# Nanobody changes against an Alcaligenaceae heme-binding protein

The target is a heme-binding protein from Alcaligenaceae, possibly a single domain of it. Its site comprises a strand, an acidic loop, a neighbouring helix with both charged and nonpolar side chains, and the chain ends.

Target sequence: MKHNLFHIASLHQAIETVINEVKNDGLPPITVAIVDKEGNLVYFYKMDATPSRTINISISKAYTSVKMLSSTKDFNTRLHNERVTIIDFQDLKLTSIAGGIPIRIDDALVGGIGISGRKPDDDHKVAERILEEMIRCAANN

Starting nanobody (VHH): QVQLQESGGGLVQPGGSLRLSCAASGSSPSSKTRGWYRQPPGKQREWVATINSSGTIEYADSVKGRFAISRDNAKNTVYLQMNDLKPEDTAVYYCNAIKESRLSWGQGTQVTVSS

Modelled complex:
Amino acid sequence: MKHNLFHIASLHQAIETVINEVKNDGLPPITVAIVDKEGNLVYFYKMDATPSRTINISISKAYTSVKMLSSTKDFNTRLHNERVTIIDFQDLKLTSIAGGIPIRIDDALVGGIGISGRKPDDDHKVAERILEEMIRCAANN
Amino acid sequence: QVQLQESGGGLVQPGGSLRLSCAASGSSPSSKTRGWYRQPPGKQREWVATINSSGTIEYADSVKGRFAISRDNAKNTVYLQMNDLKPEDTAVYYCNAIKESRLSWGQGTQVTVSS
Repeated sequence: MKHNLFHIASLHQAIETVINEVKNDGLPPITVAIVDKEGNLVYFYKMDATPSRTINISISKAYTSVKMLSSTKDFNTRLHNERVTIIDFQDLKLTSIAGGIPIRIDDALVGGIGISGRKPDDDHKVAERILEEMIRCAANN
Repeated sequence: QVQLQESGGGLVQPGGSLRLSCAASGSSPSSKTRGWYRQPPGKQREWVATINSSGTIEYADSVKGRFAISRDNAKNTVYLQMNDLKPEDTAVYYCNAIKESRLSWGQGTQVTVSS
């Protein structure tokens, strides 16, 4: 079965739902970036008062998740275990800060999500919540 | 990769009940977001119910009060108890799971509500 997760009305609805949750959970505001399977930005949302540095960080997290085919959390673990640095990958757009996750449907890569504005593990949890909501909203179209 | 198998579909009269099951296998077990969706004849797939990794449950308005989702983590199975079934509940029912940023779907089970 094929889903269009990037149908913009459904995608925007999913993000608004999670942003409303984020506004009320007592934690810092966030910036959301979503990229396609080639790493190109397809959706961006920056909450008010979120620092400007989160713009490039969220985009980098989404991009990295697609290029490395893993969460940025798992990429961080990989760098540690293999004793290499991120510079060894020769791509300045990569980040190893948790908060980026790839989107896979039946093992096919579709894109990536990147969240910045909170502690890295909290950003990762928000990314997972966004994926859940994206799938729910896309199925209703 | 998580593999999902639905069961429990069938033919039932209006007002009847069915219990659908969705067993997951493959990867290591853990709490994941699990959901039920349905595709009525000639219509697009629509959301029915979700139980997320923290155990929060949500339902579509059309099934609230009639359907109940539950999870048995020991059996790695989610259930959809469907009560007071109506002809408009006729559909192929699919379960899904999200694990490690991967969405997996089952093959579907037919539910037909007809006299």

Numbering is sequential along each chain and follows no antibody scheme. All structures and outcomes here come from computation, not measurement.

At the start, the binder's CDR3 pairs its backbone with target Arg104 and Asp106, while CDR1 and the framework meet the helix. Each step modifies the working design, the best one so far, and only improvements carry forward.

## Asn52 to Tyr

Binder Asn52, in CDR2, grazes target Glu132. Set against the working design, the Tyr variant is predicted to be a weaker binder. It has no reliable pose, so contacts cannot explain the loss.

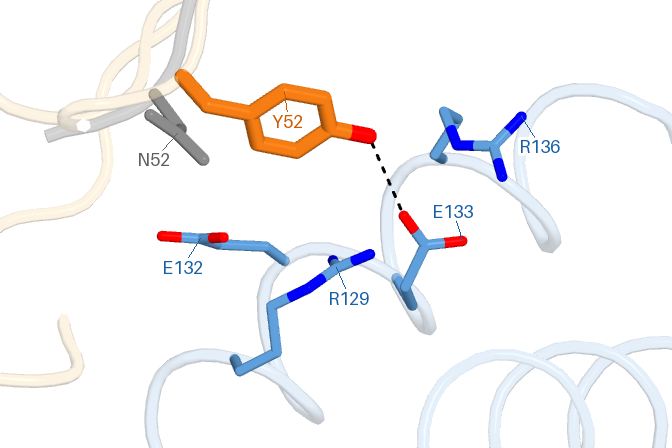
Asn52 to Tyr, with the old side chain gray, the new one orange, and target residues including Glu132 and Arg136 blue. Dashes in these pictures mark polar contacts in a single prediction; the text follows the consensus of the predictions, so the two can differ.

## Asn96 to Leu

Binder Asn96, at the base of CDR3, just reaches target Ile135. In the Leu variant, the modelled association is weaker. Its placement is uncertain, and a nonpolar neighbour alone does not seem to justify a nonpolar residue here.

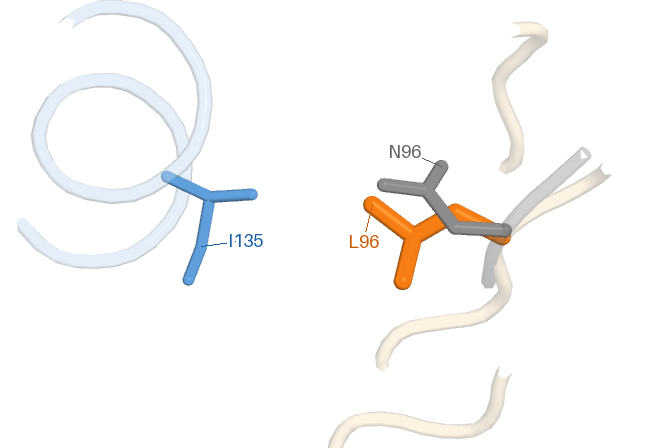
Asn96 to Leu beside target Ile135.

## Leu103 to Ser

Binder Leu103, in CDR3, forms backbone hydrogen bonds with target Arg104 and Asp106 and rests against Ile105 and Ile135. With Ser, predicted binding improves, and the change is kept.

Ser retains these contacts except target Ile105, and binder Arg102 and Trp105 gain hydrogen bonds to target Asp106. Removing Leu may let CDR3 settle closer to the acidic loop.

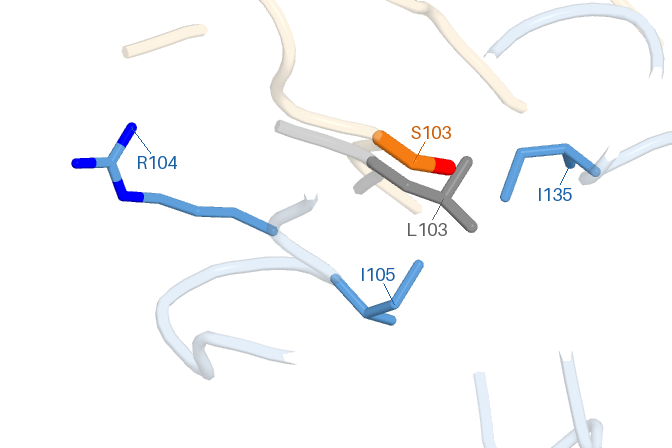
Leu103 to Ser with target Arg104, Ile105 and Ile135.

## Thr33 to Val and Ile98 to Leu

Binder Thr33, in CDR1, hydrogen-bonds to target Glu132, while Ile98 in CDR3 lies against target Leu131, Glu132 and Ile135. Computed binding is essentially unaffected by the pair, which is not kept.

Val still touches target Glu132 but cannot hydrogen-bond to it, and Leu loses target Ile135. These conservative changes may each matter little, or may offset each other.

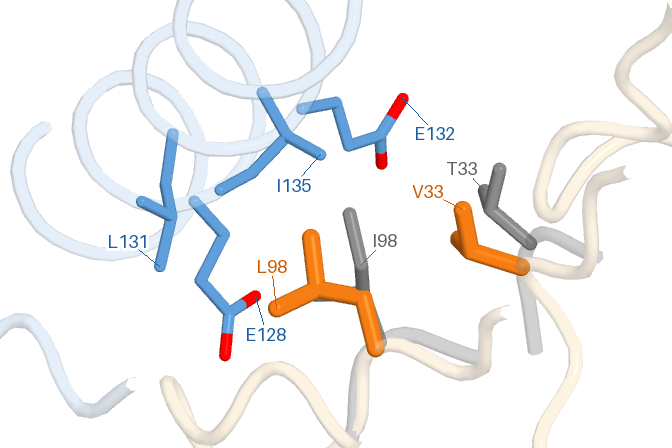
Ile98 to Leu and Thr33 to Val with target Leu131, Glu132 and Ile135.

## Thr33 to Val and Ser54 to Gly

Binder Thr33 bonds to target Glu132, whereas Ser54 in CDR2 has no lasting target contact. In this variant, interaction is expected to be disfavoured.

Val again touches Glu132 without the hydrogen bond, and Gly makes no steady contact. The missing bond or a more flexible CDR2 could be responsible.

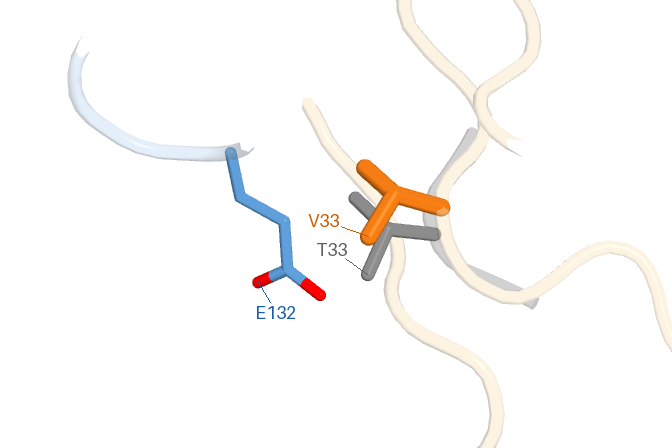
Thr33 to Val beside target Glu132.

## Thr33 to Asn, Asn96 to Gln, Ser101 to Arg and Arg102 to Lys

Binder Thr33 and Asn96 face the helix. In CDR3, Ser101 touches target Ile101 and hydrogen-bonds to the backbones of Pro102 and Arg104. Binder Arg102 lies against target Arg104, bonds to the Asp106 backbone and forms a salt bridge with Asp107.

The prediction is greatly impaired binding, with no dependable pose. Lys keeps the charge of Arg but offers fewer hydrogen bonds, one of several possible causes.

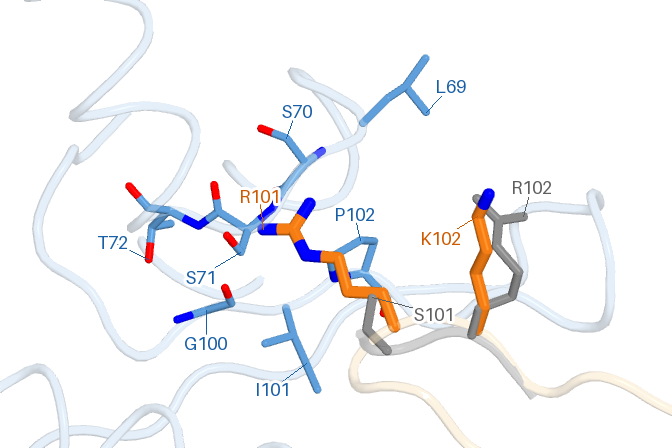
Ser101 to Arg and Arg102 to Lys, laid onto the working design's pose, near target Ser71, Ile101 and Pro102.

## Ser103 to Arg

Binder Ser103 pairs with the target backbone at Arg104 and Asp106 and touches Ile135. The Arg variant is predicted to be a far weaker binder than the working design. No clear pose emerges, and a long, charged side chain probably suits this nonpolar patch poorly.

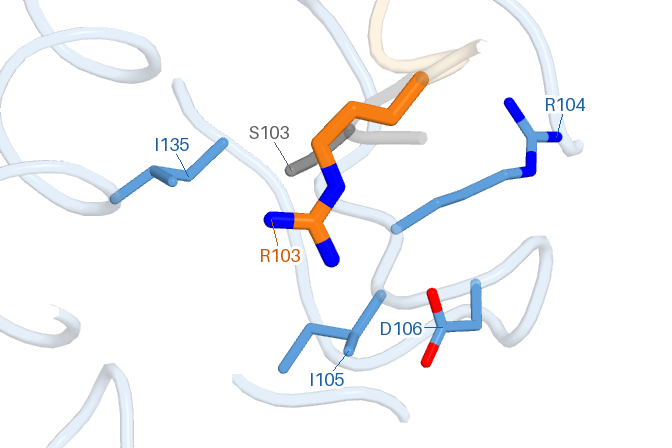
Ser103 to Arg with target Arg104, Ile105, Asp106 and Ile135.

## Ile98 to Pro

Binder Ile98 covers target Leu131, Glu132 and Ile135. In the Pro variant, the modelled association is much weaker, and the complex is uncertain. Pro restricts the backbone and lacks an amide hydrogen, so it may distort CDR3 as well as reduce packing.

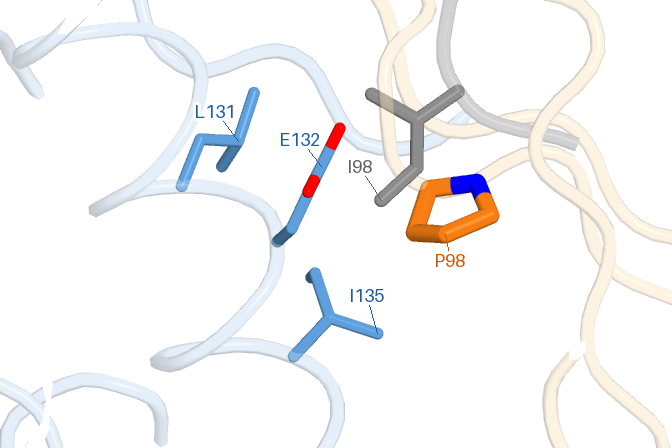
Ile98 to Pro, laid onto the working design's pose, with target Leu131, Glu132 and Ile135.

## Ser101 to Thr and Arg102 to His

Binder Ser101 holds the target strand, and Arg102 reaches target Asp106 and Asp107. With Thr and His, predicted binding suffers badly, and no pose is trustworthy. The shorter, mostly neutral His is unlikely to preserve the salt bridge, though Thr may also contribute.

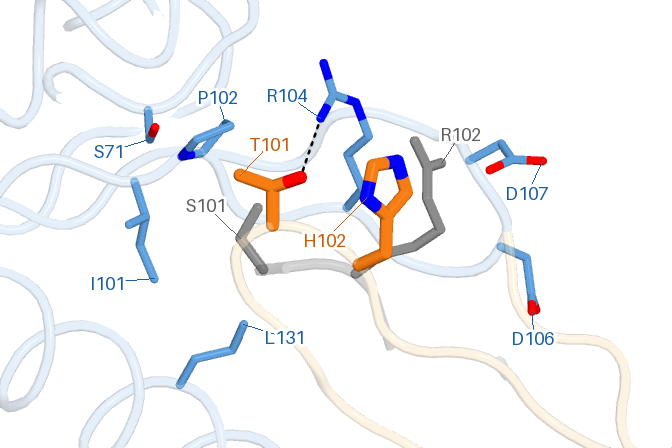
Ser101 to Thr and Arg102 to His with target Pro102, Arg104 and Asp107.

## Ser101 to Leu and Arg102 to Leu

The same binder residues, which bond to the target's strand and acidic loop, both become Leu. Computed binding is sharply diminished, leaving the placement unresolved. Leu side chains form neither hydrogen bonds nor salt bridges, which may cost both positions their polar contacts.

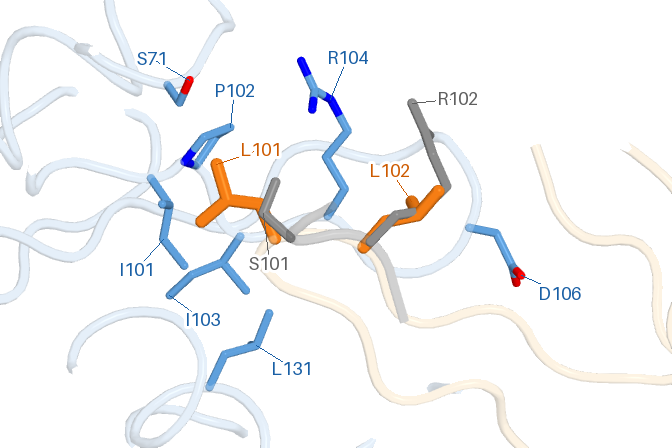
Arg102 to Leu and Ser101 to Leu, laid onto the working design's pose, near target Pro102, Arg104 and Asp106.

## Ser101 to Gln

Binder Ser101 sits against target Ile101 and bonds to the Pro102 and Arg104 backbones. With Gln, interaction is expected to be strongly disfavoured.

There is no reliable pose, but this lone change shows that the position is sensitive. The longer, flexible Gln may be unable to reproduce the close hydrogen bond of Ser or offer enough in exchange.

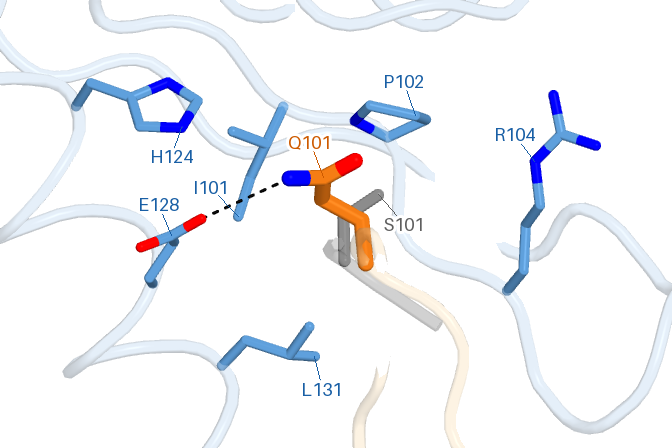
Ser101 to Gln with target Pro102, His124 and Glu128.

## Thr33 to Arg and Ser103 to Tyr

Binder Thr33 bonds to target Glu132, and binder Ser103 follows the strand beside target Ile135. The prediction is severely impaired binding, without a settled pose. Either larger side chain might crowd the helix, but their effects cannot be separated.

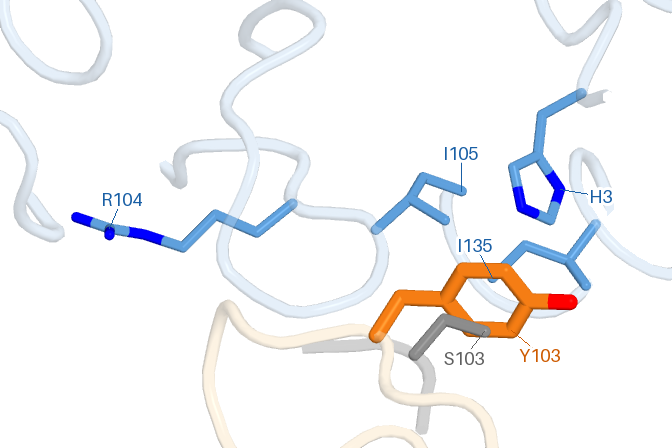
Ser103 to Tyr with target His3, Ile105 and Ile135.

## Ser103 to Ile

Beyond its backbone pairing, binder Ser103 touches only target Ile135. The Ile variant is predicted to be a stronger binder and becomes the working design.

Ile keeps the pairing and contacts target Ile105, Leu131 and Ile135, although binder Arg102 loses its hydrogen bond to target Asp106. Since Leu fares worse than Ser, shape probably matters alongside hydrophobicity: Ile branches near the backbone and favours strand conformations.

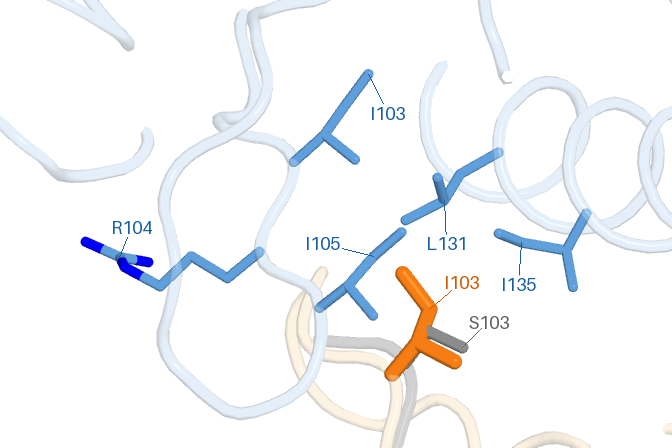
Ser103 to Ile with target Ile105, Leu131 and Ile135.

## Thr33 to Lys, Ser101 to Phe, Arg102 to Trp and Ile103 to Asp

Binder Thr33 meets target Glu132, while binder Ser101, Arg102 and Ile103 engage the strand, acidic loop and nonpolar patch. In this variant, the modelled association is far weaker, with no credible pose. Burying Asp and losing the Arg salt bridge are both plausible costs, though neither is isolated.

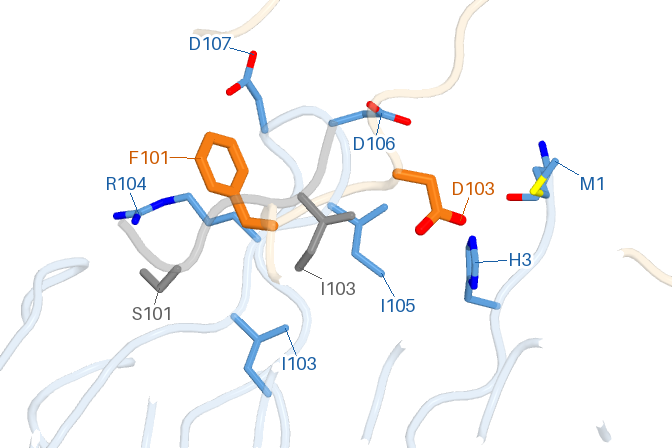
Ser101 to Phe and Ile103 to Asp, laid onto the working design's pose, near target Arg104, Ile105 and Asp106.

## Lys32 to Ala, Thr33 to Ile, Glu100 to Asp and Ser101 to Tyr

In the binder's CDR1, Lys32 forms a salt bridge with target Glu128, and Thr33 bonds to target Glu132. In CDR3, Glu100 has no steady contact and Ser101 holds the strand. Predicted binding improves, and all four changes are kept.

Binder Tyr101 loses the hydrogen bond to target Pro102 but keeps the other strand contacts, reaches Ser71 and Glu128, and hydrogen-bonds to His124. The other new residues make no lasting contact. Binder Arg34 gains a salt bridge to target Glu132, Arg102 regains its bond to target Asp106, and binder Ile103 loses target Leu131. The ring's wider reach could explain the gain, but it cannot be credited alone.

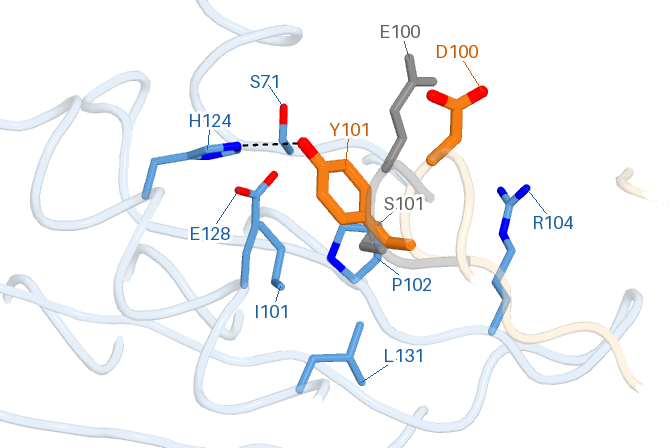
Ser101 to Tyr and Glu100 to Asp with target Ser71, His124 and Glu128.

## Asn52 to Tyr and Tyr101 to Phe

Binder Asn52 brushes target Glu132, and Tyr101 bonds to target His124. Computed binding is diminished by the pair.

Phe keeps the ring contacts but lacks the hydroxyl for that bond. Binder Tyr52 rests on target Glu132, which loses its salt bridge to binder Arg34, and binder Arg102 leaves target Asp106. Despite some contacts gained elsewhere, both changes may hurt, as Tyr52 is also unfavourable alone.

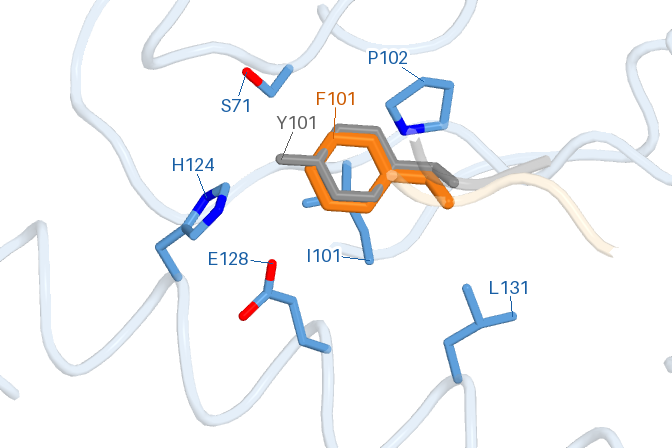
Tyr101 to Phe with target Ser71, His124 and Glu128.

## Ser28 to Asp and Ile98 to Leu

Binder Ser28, in CDR1, has no steady contact, and Ile98 now touches only target Ile135. In this variant, interaction is expected to be favoured, and both changes are kept.

Asp makes no lasting contact, while Leu spans target Leu131, Glu132 and Ile135. Binder Ile33 meets target Glu132 as the Arg34 bridge disappears, and binder Glu58 forms a salt bridge with target Arg136 as binder Tyr37 leaves it. Leu98 brings no gain when paired earlier with Val33, so the benefit may depend on its new surroundings or on Asp28.

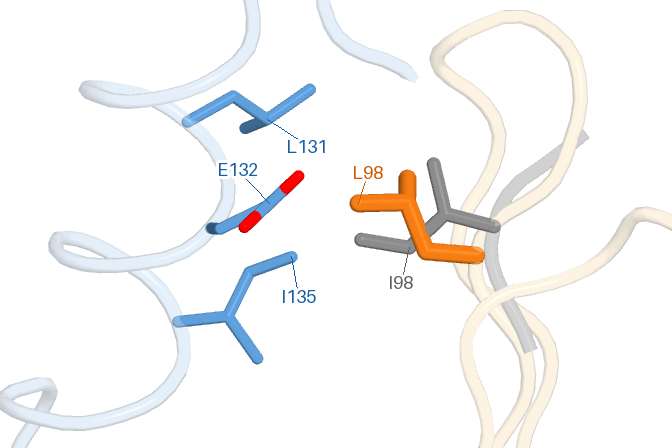
Ile98 to Leu with target Leu131, Glu132 and Ile135.

## The resulting design and what the target favours

This working design is the best overall and is predicted to bind far better than the start, with a confidently modelled interface.

Final sequence: QVQLQESGGGLVQPGGSLRLSCAASGSDPSSAIRGWYRQPPGKQREWVATINSSGTIEYADSVKGRFAISRDNAKNTVYLQMNDLKPEDTAVYYCNALKDYRISWGQGTQVTVSS

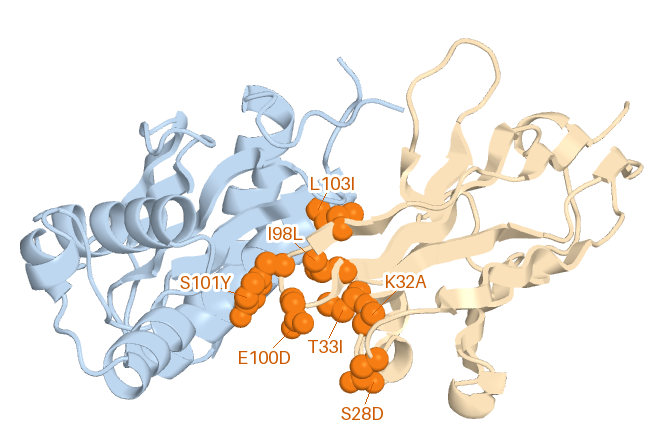
The final complex, with the target pale blue, the binder pale orange and the changed side chains as orange spheres.

The predictions favour a CDR3 whose backbone pairs with target Arg104 and Asp106. Along it, they favour binder Tyr101 with its hydroxyl at target His124, Arg102 beside target Asp107, and binder Ile103 against target Ile105 and Ile135. In this setting, binder Leu98 and Ile33 supply aliphatic packing on the helix, and Glu58 pairs with target Arg136. Framework residues Arg45, Tyr94 and Trp105 cover the target's N-terminus.

Among single binder changes, the predictions argue against Tyr52, Leu96 and especially Pro98, Gln101 and Arg103. Every variant replacing binder Arg102 also fares much worse, though always alongside other changes.